A phenylalanine on a strand of the target, a UbiH/UbiF family hydroxylase from Alcaligenaceae, lay against a loop, a strand and the helix of a 75-residue starting minibinder. All structures and outcomes below are model-based predictions, untested by experiment.

Target: MVVCGAGIVGLSTALALARRGQRVAVLAPRASVPPADPDRYHPRVYAISPASQRFLAELGVWDAMPASRLTPVNAMEIHGDADGQVNLSAWQAALPQLAWIVESGEIERVLIQAVRMFGIPWLEDRCTGYRDGAIDTESGARIEAELFVGADGAASPLREAAGLKHESVSYDDTGLVVHLDAERPHQGTAFQWFRDDGVLALLPLPDTSAGPQVSMVWSMRTELAQALLALPPEEQAARLETLLADAAEGRLGALKVRSKLHGFPLTLERAQMVAPGIALAGDAAHRLHPLAGQGLNLGLGDV

Starting binder: GSFFFSFPGFAARERDRVRRDGKDYRRYIVRLPMREGDEPVDKLSEILAPDTDDFIEKLRQLVDELERERERLRQ

Predicted starting complex, target first:
């Protein structure tokens, strides 16, 4: 089997197949991730569900990540525009945690190490074509396998080369992501404010030397997000901090920008997931940003 | 699927707008995490609300009802 793509889904697939005794190789350009830094976060975080946490634990990935970089979510506060709110706790849901906040770079780093340690061949190349049940690569190689798994991102070269059906719908919304210093502790709580102009979320992160930390995810209309992204960097931080003071209603005290502001257009993408000799997974098959990161277990369960 | 626009332990998104009985509503799809034995399970629900405050009130009622049902099943 050949897994195309070296993101979280691709490497998780390859590792899962290899642990089940399958002969698997990874086809992707070389990947690397910087070592962890106690006072610095990777730009992207994921909210990991209990199901995904169990899957990563079964792969040996979960326990290989430093506990200091894993943040349990034990409660949620969900707010509207007025004083009403909903509180949800892991205890009420009969769960040990509602979710975990994990940096993408930590998952990627551990997966790369695990693939290497398991002796999974990594073909440093790129799919450029698919014909007669084989992949043609950028370097001129031709790769034959009983199954190709496409986990090669939203623009999936394998999907396109194989001519698999793909449709995309834009929501005309953009997710803004930034990391913040918080004045007050989050206490393992995730926060959401449902507003007429968007949805603000604050996700708990481990403390740094600067104190409590949260990651912001703010989905809003693309027009509004683009206006913020177009500002000079110094004005971006000031404007965002003013907007946060209003939207978060002082819930965590003052919020200060500590990272670069990133924007991700929110789209819905669906593709034909299977064909003879091909299965698609992750963003190659489905796309929803910024917190998408699951779905591969279902595809592999069917193979 | 399309519903994996998730925040920790809870996901909701305005899916679209619907007109019903001459009134406009926002349609929200809500995912609440639950546990069934050792298996984590998501509960999917739909909420129609004219504004965000009504959505929050209906969400509170949904969470309260699920809590009551969970307590009944324990007994």
């Amino acid at each position: 089997m050949v897994v195309c793509g070296a993101g979280i889904v691709g490497l998780s697939t390859a590792l899962a197949l290899a642990r089940r005794g399958q002969r698997v190789a990874v086809l992707a350009p070389r990947a690397s991730v910087p070592p962890a830094d106690p006072d610095r976060y990777h730009p992207r975080v994921y909210a990991i569900s209990p199901a995904s946490q169990r899957f990563l634990a079964e792969l040996g990935v979960w326990d290989a990540m430093p506990a200091s970089r894993l943040t349990p979510v034990n409660a949620m506060e969900i707010h509207g525009d007025a004083d009403g709110q909903v509180n949800l706790s892991a205890w009420q849901a009969a769960l040990p945690q509602l979710a975990w906040i994990v940096e993408s770079g930590e998952i990627e780093r551990v997966l790369i190490q695990a693939v290497r340690m398991f002796g999974i061949p990594w073909l440093e190349d790129r799919c450029t074509g698919y014909r007669d049940g084989a992949i043609d690569t950028e370097s001129g190689a031709r790769i034959e396998a009983e199954l190709f798994v496409g986990a090669d991102g939203a623009a999936s070269p394998l999907r396109e080369a194989a001519g698999l059906k793909h449709e995309s719908v834009s929501y005309d919304d953009t997710g803004l992501v930034v990391h913040l210093d918080a004045e007050r502790p989050h206490q393992g709580t995730a926060f959401q404010w449902f507003r007429d102009d968007g949805v603000l979320a604050l996700l708990p992160l481990p403390d740094t030397s600067a104190g409590p930390q949260v990651s912001m995810v703010w989905s809003m209309r693309t027009e509004l997000a683009q206006a913020l992204l177009a500002l000079p960097p110094e004005e971006q931080a000031a404007r965002l901090e003013t907007l946060l003071a209003d939207a978060a209603e002082g819930r965590l005290g003052a919020l200060k920008v500590r990272s670069k502001l990133h924007g991700f257009p929110l789209t819905l993408e669906r593709a034909q997931m299977v064909a003879p000799g091909i299965a698609l997974a992750g963003d190659a098959a489905h796309r929803l940003h910024p917190l998408a990161g699951q779905g591969l277990n279902l595809g592999l369960g069917d193979v | 699927g399309s519903f994996f626009f998730s925040f920790p332990g809870f996901a909701a998104r305005e899916r679209d707008r619907v007109r019903r009985d001459g009134k406009d509503y926002r349609r929200y799809i809500v995912r609440l995490p639950m546990r069934e034995g050792d298996e984590p399970v998501d509960k999917l629900s739909e909420i129609l609300a004219p504004d965000t405050d009504d959505f929050i009130e209906k969400l509170r009622q949904l969470v309260d009802e699920l809590e009551r049902e969970r307590e009944r099943l324990r007994q």

This residue, target F194, met binder F10, A12, T52 and F55. Each mutant was compared with the parent, the best design up to that point.

## F10L+L32Y

Binder loop residue F10 packed against target M76, I78, Q192 and F194, while strand residue L32 grazed target L88. The mutant ranked about level with the parent and was set aside. L10 kept M76 and I78 but lost Q192 and F194, and both new residues met L88, suggesting an even trade.

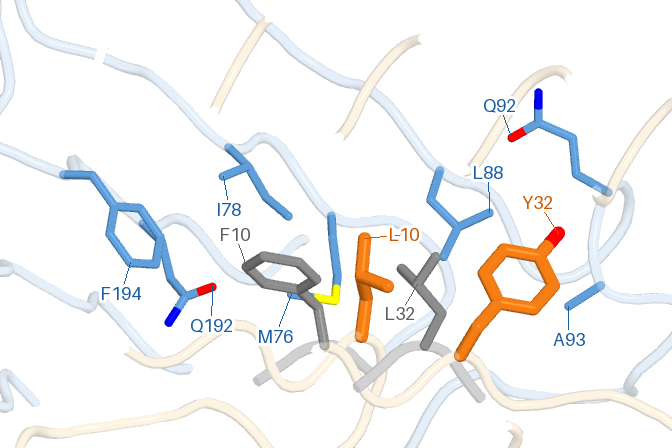
F10L+L32Y near target M76, I78, L88 and F194, with old side chains gray, new ones orange and target residues blue. These views use one predicted model apiece and draw its polar contacts as dashes; the discussion ignores those that don't recur across predictions.

## P40V

Binder strand residue P40 barely reached target R54. Predicted affinity was essentially unchanged, and the parent stayed. V40 packed against target L95, to little apparent benefit.

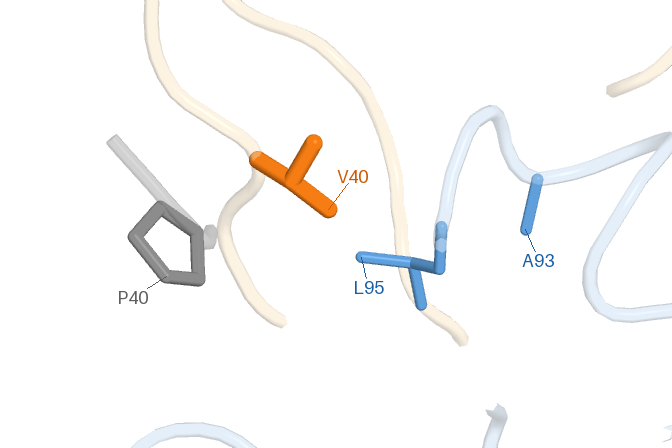
P40V near target A93 and L95, with the old binder superimposed.

## T52S+D53E

In the binder helix, T52 hydrogen-bonded to target D81 and touched F194 and R195, while D53 bonded to the backbone of target D81 and A82. The mutant was predicted to bind worse and was dropped. Neither replacement held a steady contact, which probably loosened this end of the helix.

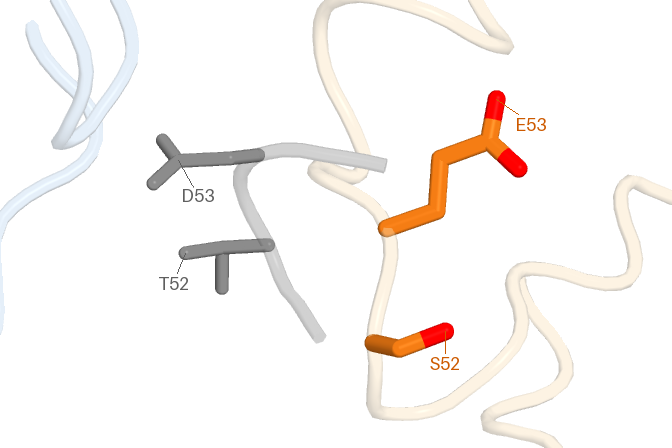
T52S+D53E with the old binder superimposed and no target residue close enough to draw.

## A11L

Binder strand residue A11 had no stable contact. The modelled interface improved, and the mutant became the parent. L11 reached target I78 and F194, probably covering hydrophobic surface that alanine could not. The pose also shifted: binder R13 bonded to the target R195 backbone, and binder R15 paired with target D172.

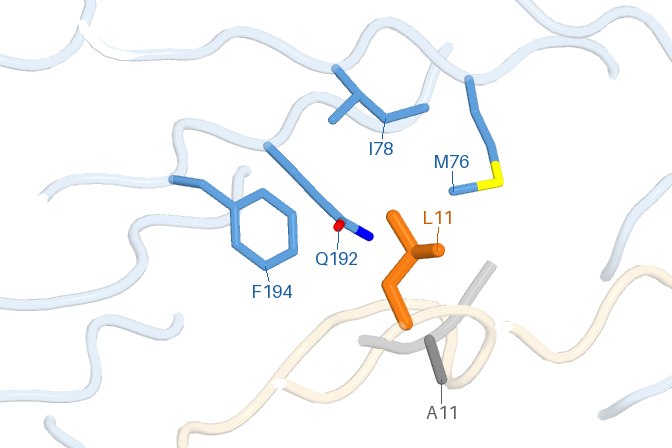
A11L beside target M76, I78, Q192 and F194.

## A12F+D53E

Binder A12 now lacked a steady contact, and D53 still bonded to the target D81 and A82 backbone. Predicted affinity rose, and both substitutions were kept. F12 packed against target H289 and L291, while E53 made no lasting contact. In the shifted pose, the binder L11 backbone bonded to target Q192 and binder E14 met target Y171. The gain may have come from this rearrangement and could not be assigned to either substitution.

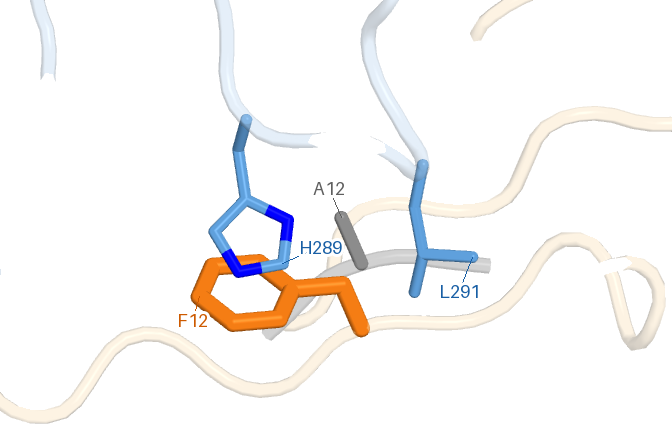
A12F beside target H289 and L291.

## I56N+L59Y

On the binder helix, I56 lay against target G80 and G84, and L59 against target I78 and V86. The mutant was predicted to bind far worse and was discarded. N56 met V86 and made a backbone hydrogen bond with target D81, while Y59 added target F194. However, the pose moved and binder F10 lost target M76 and A99. This helix face may have poorly tolerated added polarity or bulk.

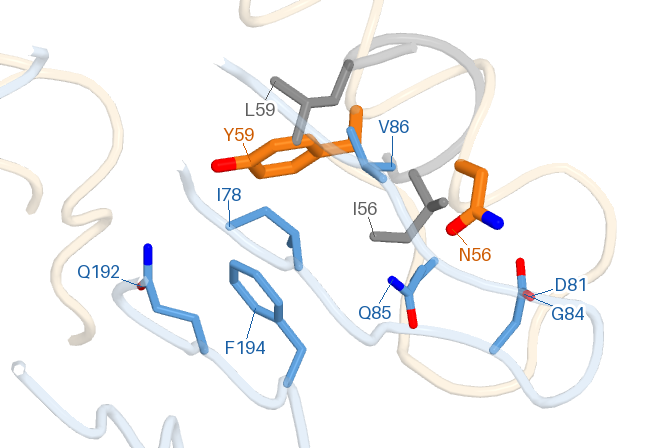
I56N+L59Y near target I78, D81, V86 and F194.

## G1N+L11P

Binder G1 brushed target G299, whereas L11 packed against target I78, Q192 and F194 and bonded to Q192 through its backbone. The pair ranked lower and was not kept. N1 remained peripheral, and P11 retained only F194 as the pose shifted. Proline lacks leucine's reach and a backbone NH, making it the likelier cause.

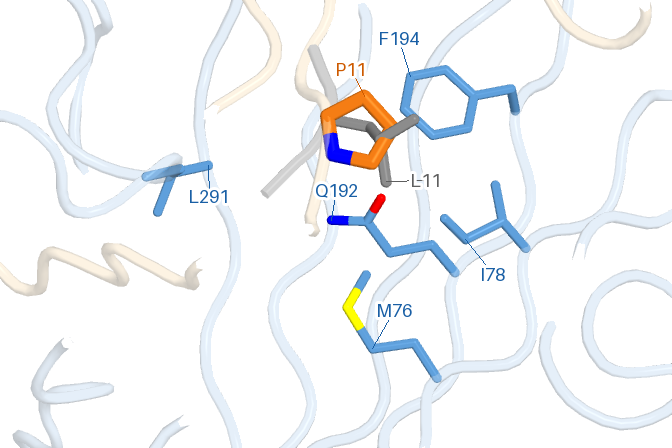
L11P near target I78, Q192 and F194.

## F12S+E39Q

Binder F12 rested on target H289 and L291, and strand residue E39 only skimmed target R54. Predicted binding held steady, so the parent remained. In a shifted pose, S12 touched target A292 and Q39 hydrogen-bonded to R54. Either the ring at position 12 was dispensable or the new contacts offset its loss.

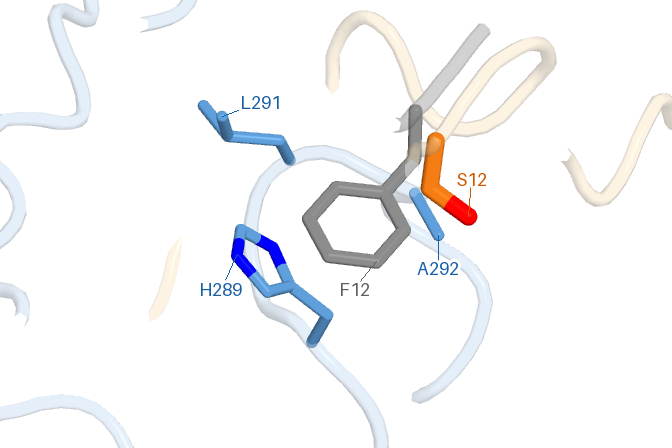
F12S near target H289, L291 and A292.

## F7Y

Binder loop residue F7 packed against target L291. The ranking hardly moved, and phenylalanine was retained. Y7 met target S219 instead, so this pose apparently had room for the hydroxyl.

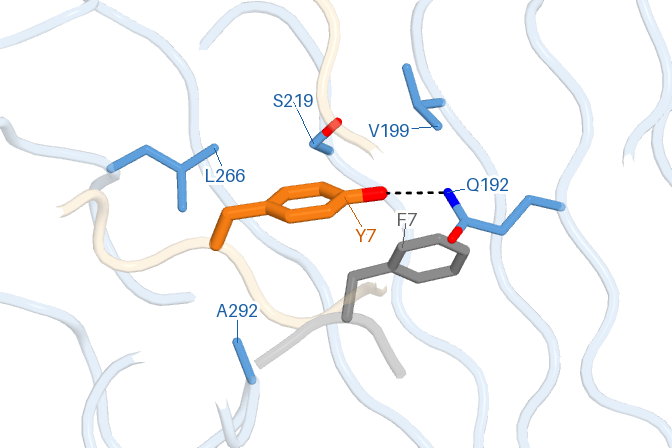
F7Y near target V199, S219 and A292, with the old binder superimposed.

## F3I+Y28L

Two binder strand aromatics were replaced: F3, which touched target L56 and L296, and Y28, which touched target F194. The modelled interface deteriorated, and the parent was kept. I3 moved to target Y171 and L288, L28 lost contact, and the shifted pose broke the bond between binder L11 and target Q192. Losing either ring could have been responsible.

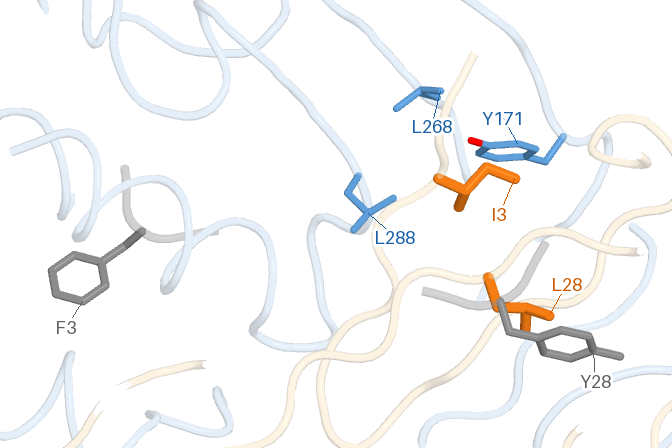
F3I+Y28L near target Y171, L268 and L288, with the old binder superimposed.

## R15P+M34V

Binder loop residue R15 contacted target Y171 and D173 and formed a salt bridge with D172, but lay near the like charge of target R221. Binder strand residue M34 grazed target A93 and L95. The mutant was predicted to bind better and became the parent. The pose shifted, P15 packed against Y171 and D173, and binder D16 also reached Y171, while V34 stayed marginal. Relieved repulsion and a stiffer loop may have outweighed the lost salt bridge, although neither substitution was tested alone.

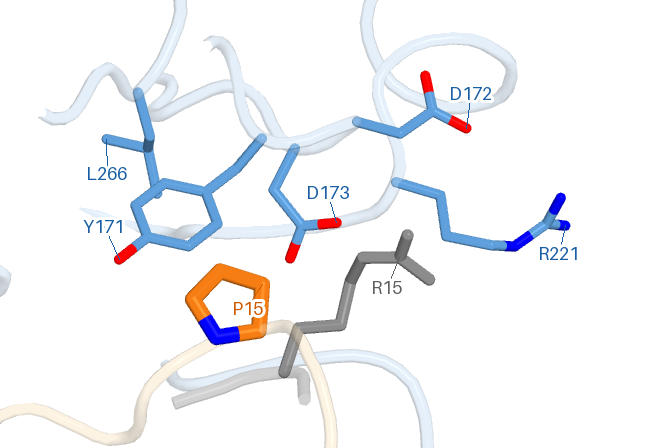
R15P near target Y171, D172, D173 and R221.

## F3Y+L44I

Binder F3 now made only glancing contact with target R44, and binder strand residue L44 packed against target H289. Predicted affinity fell, and neither substitution was kept. Both replacements lacked steady contacts, and in the altered pose binder L11 lost target I78 and its bond to Q192. The cost may therefore have been partly indirect.

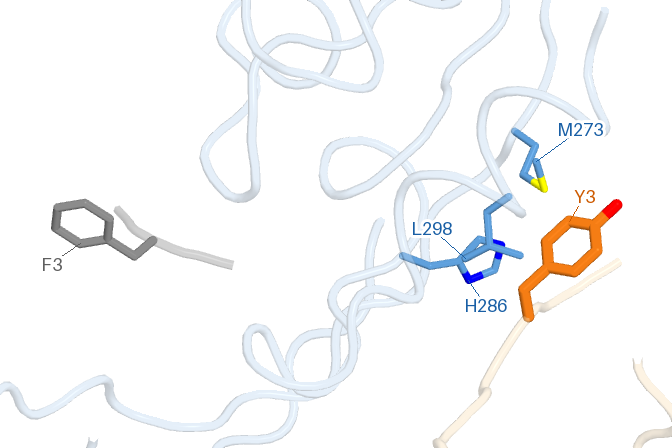
F3Y near target M273, H286 and L298, with the old binder superimposed.

## S6D

Binder strand residue S6 lay against target Y46. The mutant ranked much like the parent, which stayed. D6 only brushed target A47, I48 and G293, and its charge apparently found no partner.

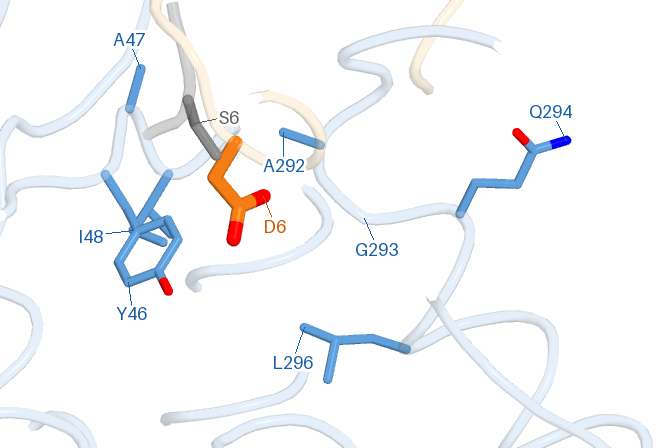
S6D near target Y46, A47, I48 and G293.

## F7Y in the later parent

Binder F7 now packed against target A201 and V217. The substitution was predicted to impair binding and was rejected. Y7 relocated to target A47, M76 and A99, and binder L11 lost target I78 as the pose shifted. The hydroxyl, tolerated earlier, probably suited this parent's nonpolar site less well.

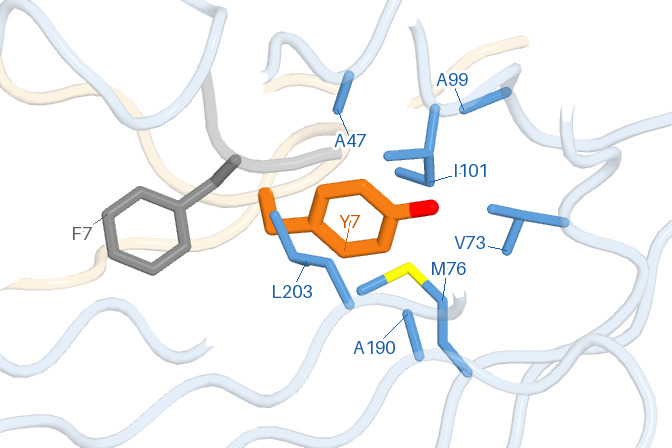
F7Y near target A47, M76 and A99.

## S2G+S6D

Binder S2 skimmed target R44, and S6 touched target Y46. Predicted affinity stayed about the same, and the parent was retained. G2 remained peripheral, while D6 packed against target Y46, A47 and G293 and formed a backbone hydrogen bond with A47. Binder R60 lost target V86, possibly cancelling any gain.

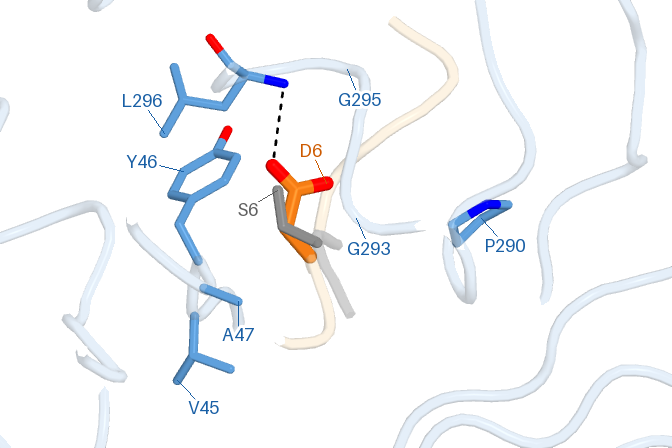
S6D near target Y46, A47 and G293.

## The final design

The best design carried A11L+A12F+R15P+M34V+D53E. It ranked far higher than the start, and its interface was predicted with confidence.

Final binder: GSFFFSFPGFLFREPDRVRRDGKDYRRYIVRLPVREGDEPVDKLSEILAPDTEDFIEKLRQLVDELERERERLRQ

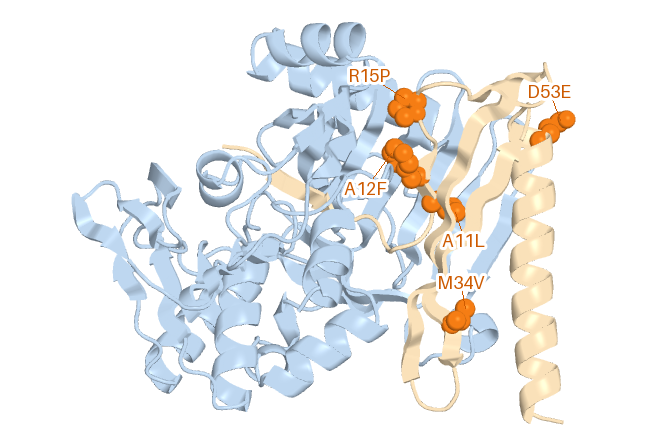
The final complex, with the target pale blue, the binder pale orange and the substituted side chains as orange spheres.

The predictions favored hydrophobic coverage of target M76, I78 and F194. Leucine at binder position 11 had the clearest support, combining aliphatic reach with a backbone bond to target Q192. Binder F10, R13, Y28 and F55 completed this patch, and aliphatic I56 and L59 laid the helix along the target from I78 to V86. The models also preferred a nonpolar ring at binder position 7, against target A201 and V217, and accepted a compact, uncharged residue at 15, against target Y171. Binder E39 and D42 supplied polar partners for target R54 and S49.

Proline at binder position 11, tyrosine at 7 in the final pose, and added polarity and bulk at 56 and 59 were disfavored, as were the pairs T52S+D53E, F3I+Y28L and F3Y+L44I. Only the tyrosine was tested alone. New contacts did not ensure better predicted binding, particularly when they displaced existing hydrophobic packing.